Reading a minibinder interface, mutation by mutation

The target is a rhodanese domain-containing protein from Pseudomonadota: MTEYNISADQPVVEVLHHGNPVIIRREENPSATIRPEYAITARKCPPYCIQPMQLAPGVETLGELEVLDCLKRIRKGDSSLIVVDSRTPDWYAKGTIPGAVNVPYAQNMAGQATDLPGVKQTLTELFGAKEAGGAGDFSTARTLAIFCNGPWCGQTPNYIRTLLSLRYPANKLKWYRGGMQDWCSLGLTVV

The starting design is a 64-residue minibinder: NYDDDDDFNYDSTDEEIYQFFKELIEAFGGDDASDEEIREIARDYREQIEDEREERRLRREQQQ

Backbone model:
């Protein structure tokens, strides 16, 4: 059908975004360029240091095909998996990966430094952890595939480090290092 | 709708951030995190908030 396949075996991928079918495809316009928001290349380090390929022991680093696999599993009913956009709500509203849920690190973990009940609610109700009298129970916790804007953004690395400090299992944390910048540079659908 | 400077709380003190992470870790992570580990998490959080504020300011300036 098209020459603009996602990969050799995948012309498109259908996912759910807020319960609605969305088709992820490759950009077909040969004159299209990356959105201006992701075209900036000069970034100070610190704080926007290019991050290594491995964030922490046991935490898998994902590419785009692995994120697509997560989204396909979710569409098929795997409720143990969630794709998390860790960016602020204004970034999420400008465009995200179809199927991602916005759980902002900065606002959700401490939107006010005193919002402990809201963060506990996220950990228990959304991520499926259990509070167990000073030691969390993560046996029911979901696997999180977390991303932000690119290999230089700190939101996801810091979120993962905080979750590890809470004893979230490393093998339930996955890092999409490329983020929105790499997603967009490959012409993949944004919603 | 979201005025990024007004809606984003940068006013928490370092001690408030420390206490927040201390209580969160005690609820889920047990008591074995040291004060130094909690302070490092709090410092990383402070840096991320400052980086986000700076990025928002740079985006506004580029759109003028």
């Amino acid at each position: 059908m098209t020459e603009y396949n996602i990969s050799a075996d995948q012309p498109v991928v259908e996912v759910l975004h807020h319960g609605n079918p969305v088709i992820i495809r490759r950009e077909e316009n040969p004159s299209a360029t990356i959105r201006p928001e992701y075209a900036i290349t000069a970034r100070k380090c610190p704080p926007y240091c290019i991050q290594p390929m491995q964030l922490a022991p046991g935490v898998e680093t994902l590419g785009e095909l692995e994120v697509l696999d997560c989204l396909k599993r979710i569409r098929k009913g795997d409720s143990s998996l969630i794709v998390v956009d860790s960016r602020t709500p204004d970034w999420y509203a400008k465009g995200t990966i179809p199927g991602a849920v916005n759980v902002p690190y900065a606002q959700n973990m401490a939107g006010q430094a005193t919002d402990l009940p809201g963060v506990k609610q996220t950990l228990t109700e959304l991520f499926g952890a259990k509070e167990a009298g000073g030691a969390g129970d993560f046996s029911t916790a979901r696997t999180l595939a977390i991303f932000c804007n690119g290999p230089w953004c700190g939101q996801t690395p810091n979120y993962i480090r905080t979750l590890l400090s809470l004893r979230y299992p490393a093998n339930k944390l996955k890092w999409y290092r490329g983020g929105m910048q790499d997603w967009c540079s490959l012409g993949l659908t944004v919603v | 709708n979201y005025d990024d400077d007004d809606d984003f709380n940068y006013d928490s003190t370092d001690e408030e951030i420390y206490q927040f992470f201390k209580e969160l870790i005690e609820a889920f992570g047990g008591d074995d995190a040291s004060d130094e580990e909690i302070r490092e998490i709090a410092r990383d959080y402070r840096e991320q908030i400052e980086d986000e504020r700076e990025e928002r300011r740079l985006r506004r300036e580029q759109q003028q």

The target's site runs from Thr88 and Asp90, past Tyr105 and Ala106, to a hydrophobic patch around Leu116, Leu123 and Leu166, bordered by Arg167. The binder presents two helices and a connecting loop. All structures and binding effects here are computed, not measured. Each variant mutates the baseline, the best binder so far; the contact partners named are the target's.

Take F20E/F28S/R56N. Phe20 and Phe28, in the first helix, cover target Leu116 and Leu123 respectively, while Arg56, in the second, pairs with Asp90. Is this variant a downgrade?

Prediction: Yes, a large one, with no reliable bound structure. Stripping aromatic rings from a hydrophobic patch probably hurts, though the lost salt bridge may contribute.

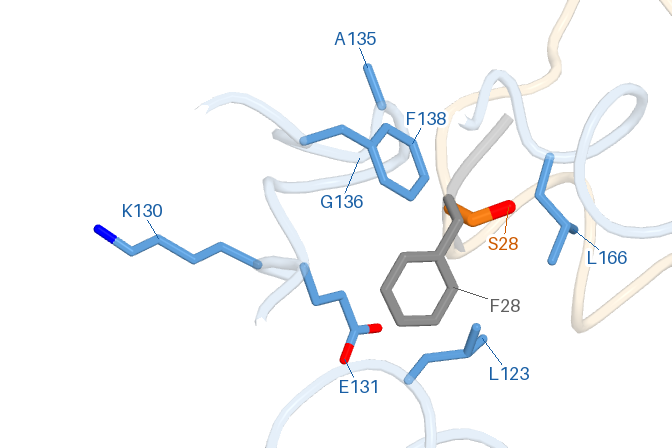
F28S overlaid on the earlier pose near target Leu123 and Phe138, with the old side chain gray, the new orange and target residues blue. Only one of the repeated predictions is pictured each time, with dashes for its possible hydrogen bonds; the discussion ignores those that don't recur across predictions.

In E16R/E52D, Glu16 starts out grazing target Ala113, and Glu52 touching Thr88 and hydrogen-bonding to Gln155. Might the variant bind more poorly?

Prediction: Yes, poorer binding is expected. Arg16 bonds to the Gln112 backbone and Asp52 retains Gln155, but binder Phe20 and Tyr45 lose their packing on Ala110, possibly a costly disturbance.

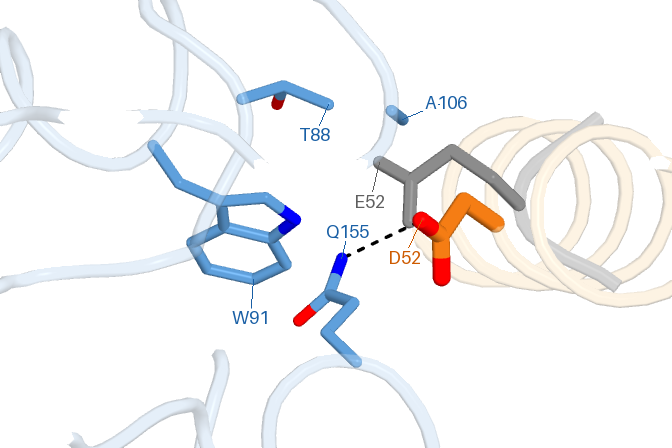
E52D beside target Thr88 and Gln155.

E16Y/E55M replaces Glu16 and Glu55, which only brushes target Tyr48 and Trp91. Is it at least as good as the baseline?

Prediction: No, it falls far short, and its placement is uncertain. Such faint original contacts do not explain why.

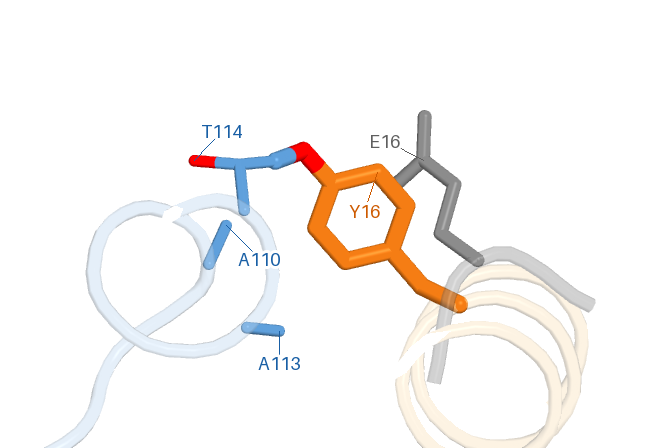
E16Y near target Ala113 and Thr114.

F21L/E26P/E55K changes Phe21, resting on target Thr162, Glu26, skimming Gly134 and Ala135, and Glu55. Does it impair binding?

Prediction: Yes, severely; no convincing complex emerges. Proline may disrupt the first helix, but the other mutations cannot be excused.

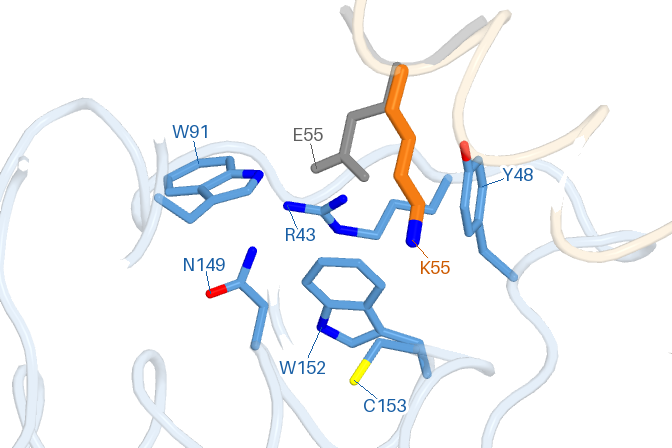
E55K overlaid on the earlier pose near target Tyr48 and Trp91.

Consider N9H/F28H. Loop residue Asn9 hydrogen-bonds to target Gln112, and Phe28 nestles among Leu123, Phe138 and Leu166. How does recognition change?

Prediction: It worsens greatly, leaving no dependable pose. Histidine is aromatic but polar, so, like serine, it may suit this pocket poorly.

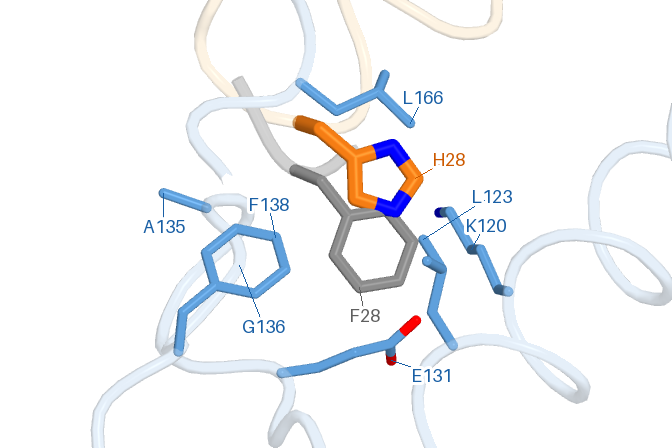
F28H among target Leu123, Phe138 and Leu166.

In A27K/G29D, Ala27 initially touches target Glu131, while loop residue Gly29 barely meets Leu166 and Arg167. Should we consider this a downgrade?

Prediction: Yes, a steep one. Asp29 forms a salt bridge with Arg167, but Lys27 approaches the like-charged Lys120, and binder Gly30 loses its backbone bond to Gly134. Repulsion and loop strain may outweigh the gain.

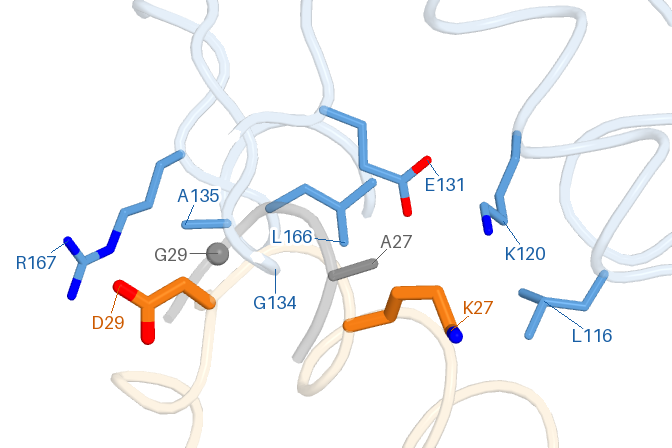
A27K and G29D near target Lys120 and Arg167.

G29S/Y45D/R59A changes Gly29 and two second-helix residues: Tyr45, lying on target Tyr105, Ala106 and Ala110, and Arg59, paired with Asp90. Would you expect weaker binding?

Prediction: No, it should be similar. Ser29 meets Leu166 and Arg167, Asp45 hydrogen-bonds to Tyr105, and Ala59 gives up the salt bridge. Gains may offset losses.

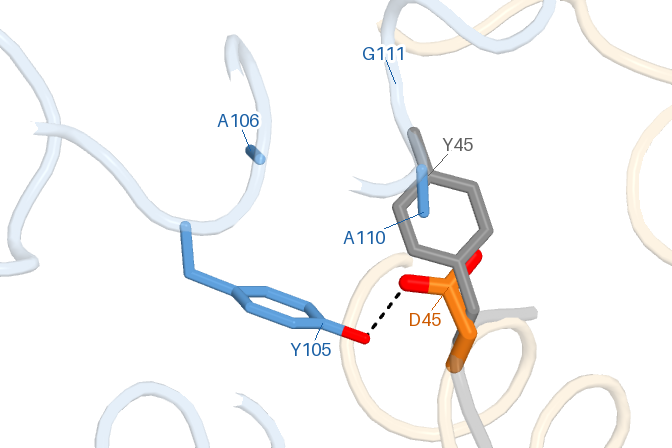
Y45D beside target Tyr105 and Ala110.

Now F8T/A33H/Y45L. Phe8 leans on target Gln107, loop residue Ala33 has no regular partner, and Tyr45 bonds to the Ala106 and Ala110 backbones. Does this clear the baseline's bar?

Prediction: No, it falls short. His33 bonds to the Ser165 backbone, but Thr8 disengages and Leu45 packs only on Met109. Reduced coverage around target Ala106 may be responsible.

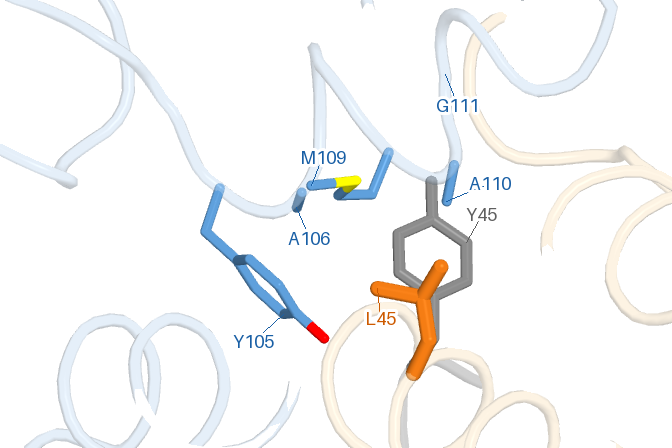
Y45L near target Ala106 and Met109.

F20V/E55L replaces peripheral Glu55 and Phe20, which spans target Met109, Leu116 and Val119. Is binding impaired?

Prediction: Yes. Val20 reaches only Thr114, Leu55 finds no lasting partner, and the binder shifts, pulling its Ile25 and Phe28 off Leu166. Valine is probably too small to hold the helix in place.

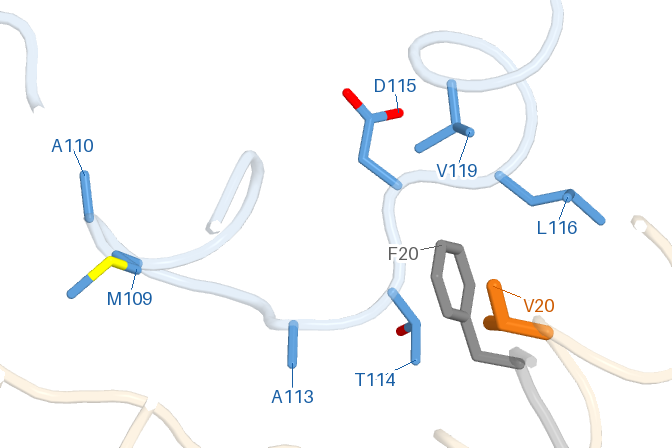
F20V near target Thr114, Leu116 and Val119.

Take G30V/I41L. Gly30 makes a backbone bond with target Gly134, and Ile41, in the second helix, grazes Thr162 and Ser165. What happens to recognition?

Prediction: It improves, and both mutations enter the baseline. Val30 packs against Leu166 and Arg167, and Leu41 against Thr162. Either could help by extending nonpolar contact along the patch's edge.

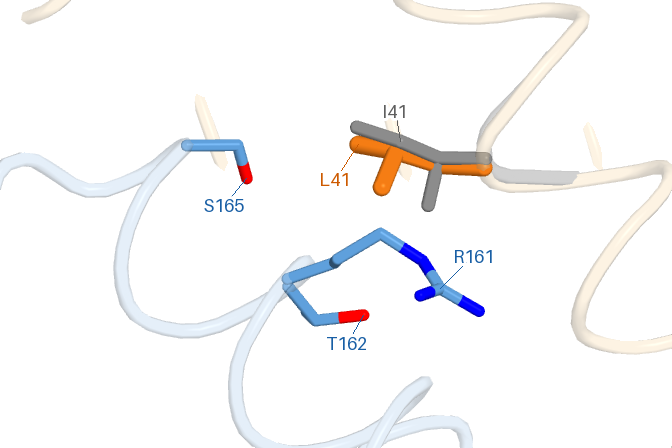
I41L beside target Arg161, Thr162 and Ser165.

E26R/E52D changes Glu26, barely on target Gly134, and shortens Glu52, the partner of Thr88 and Gln155. Is this a step down?

Prediction: No, essentially a lateral move, so the baseline stays. Arg26 has no steady partner and Asp52 barely reaches its neighbours. Glu52 seems dispensable, casting suspicion on E16R in the earlier pairing.

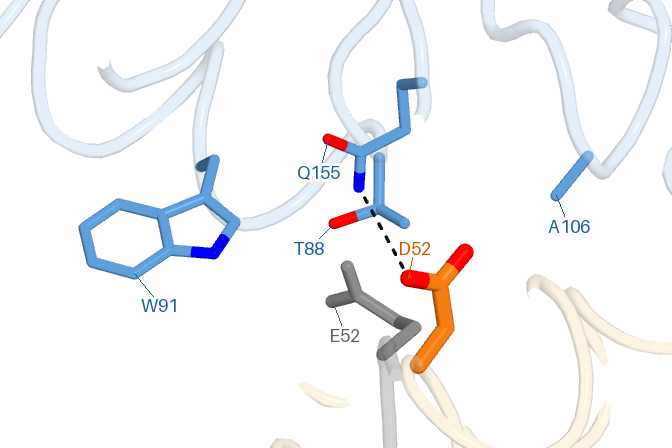
E52D near target Thr88 and Gln155.

D44H/E52Y replaces Asp44, against target Asn158, and Glu52, close to the like-charged Asp90. Might binding suffer?

Prediction: No, it should be similar. His44 keeps Asn158, while Tyr52 touches Thr88 and hydrogen-bonds to Asp90. Both positions appear tolerant.

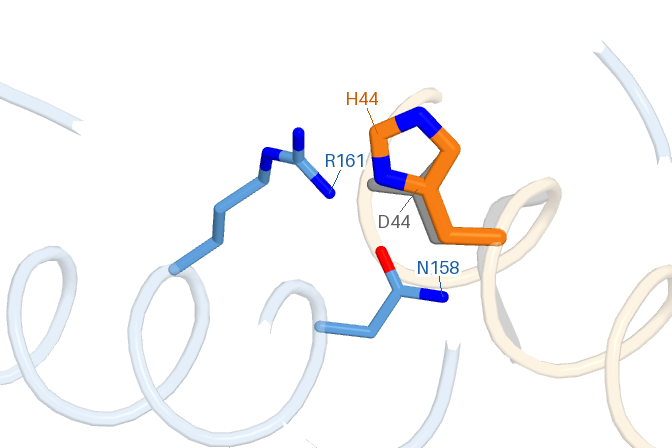
D44H beside target Asn158 and Arg161.

D44L/Y45L/D51M changes Asp44, Tyr45 on target Tyr105, and Asp51 beside Pro47. Does it measure up to the baseline?

Prediction: Yes, it matches it, without replacing it. Leu44 adds Arg161, Met51 packs on Pro47 and Tyr48, and Leu45 covers Tyr105, Met109 and Ala110. This wider packing may be why leucine at 45 is accommodated here.

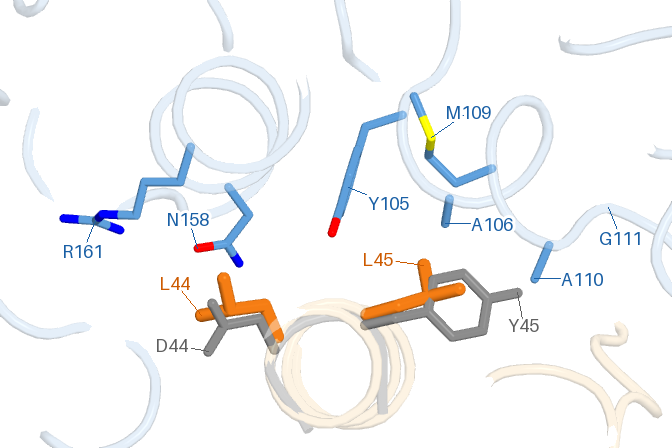
Y45L and D44L near target Tyr105, Met109 and Asn158.

In D6N/A27S, loop residue Asp6 has no regular partner, and Ala27 now rests on target Lys120. Does the pair impair binding?

Prediction: No, it improves binding, and both are kept. Asn6 remains unengaged, Ser27 only skims Lys120 and Glu131, and binder Asn9 gains packing on Gln112. These modest changes leave the cause unclear.

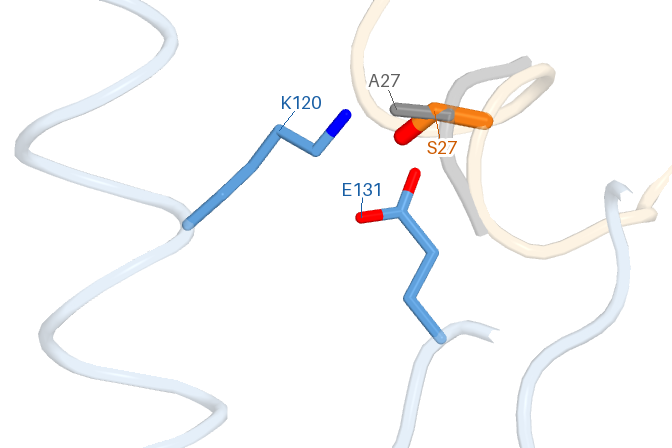
A27S near target Lys120 and Glu131.

Consider F8L/L41V/E52R. Phe8 is currently unengaged, Leu41 packs on target Arg161 and Thr162, and Glu52 bonds to Gln155. How is recognition altered?

Prediction: It worsens. Arg52 pairs with Asp90, but Leu8 barely reaches Ala106, Val41 only brushes its neighbours, and binder Tyr45 loses its bond to Ala106. Valine may be too short.

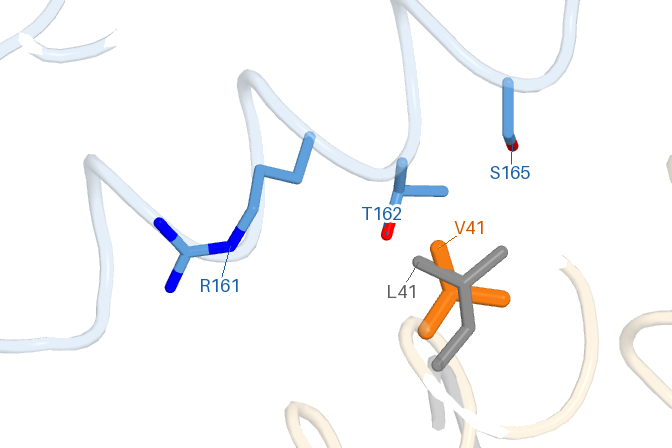
L41V beside target Arg161 and Thr162.

F8I/A33R/D51I replaces Phe8 and Ala33, both without steady partners, and Asp51, which touches target Pro47. Is it a downgrade?

Prediction: No, an upgrade, and all three are carried forward. Ile8 packs on Ala106 and Gln107, and Arg33 bonds to the Ser165 backbone despite nearby Arg167; Ile51 disengages. Binder Asp7 also bonds to Gln107. Better anchored loops may explain the gain.

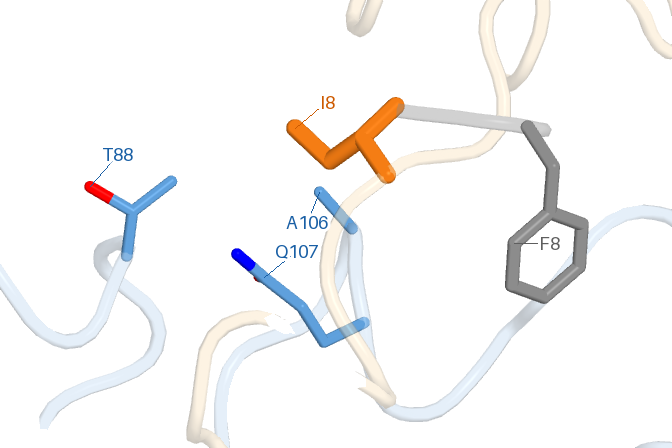
F8I near target Ala106 and Gln107, with the old binder overlaid on the new pose.

Take G29Y/V30Q. Gly29 now makes the backbone bond to target Gly134, and Val30 covers Leu166 and Arg167. Should binding be poorer?

Prediction: Yes, much poorer. The positions swap partners, Tyr29 taking Leu166 and Arg167 and Gln30 taking Gly134, while binder Ile25 leaves Leu166. A bulky residue at 29 may distort the turn.

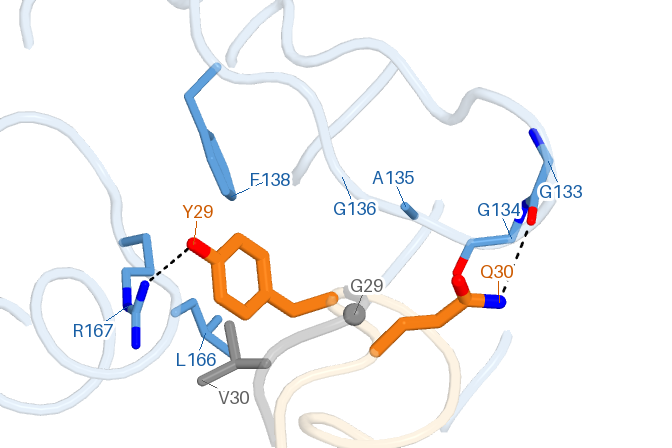
G29Y and V30Q near target Gly134, Leu166 and Arg167.

E16A/R59F changes unengaged Glu16 and Arg59, which pairs with target Asp90 near Lys94. Is it as good as the baseline?

Prediction: Yes, about equal, so the baseline stands. Ala16 stays unengaged and Phe59 packs on Asp90 and Lys94. Again, this salt bridge seems optional.

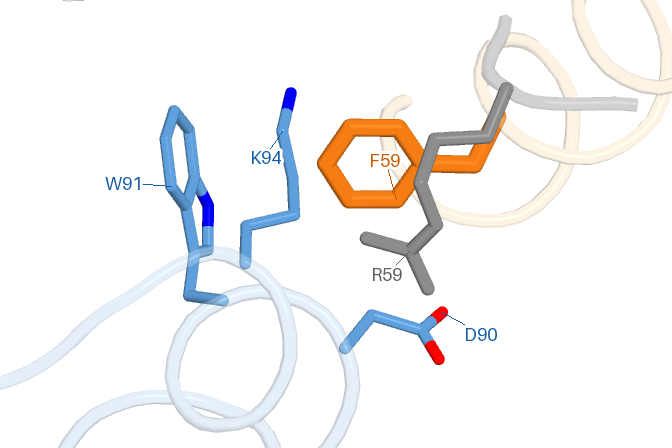
R59F near target Asp90 and Lys94, with the old binder overlaid on the new pose.

The best design carries D6N/F8I/A27S/G30V/A33R/I41L/D51I. It has a confidently modelled interface and is predicted to bind far better than the start: NYDDDNDINYDSTDEEIYQFFKELIESFGVDDRSDEEIRELARDYREQIEIEREERRLRREQQQ

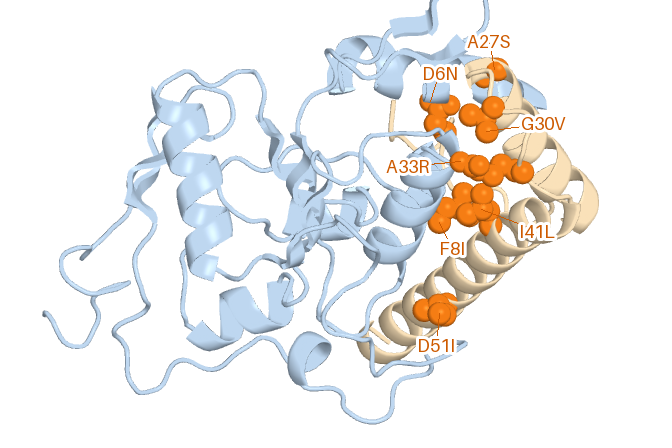
The final complex, with the target pale blue, the binder pale orange and side chains differing from the start as orange spheres.

What does this target want? The predictions favor large hydrophobic side chains on the binder's first helix: Phe20 over target Leu116 and Val119, and Phe28 against Leu123 and Phe138, supported by Phe21, Leu24 and Ile25. Around that core they favor a small residue at 29, Val30 on Leu166, Leu41 near Arg161, Ile8 on Ala106 and Gln107, and Arg33 reaching the Ser165 backbone. Binder positions 44, 45, 52 and 59 accept varied chemistry in some combinations.

The predictions discourage small or polar replacements at 20 and 28, bulk or charge at 29, lysine at 27 beside target Lys120, and proline within the first helix. Variants with large substitutions at 16, or any tried at 55, also fared poorly, for unclear reasons. Because mutations always came in groups, these individual preferences remain inferences.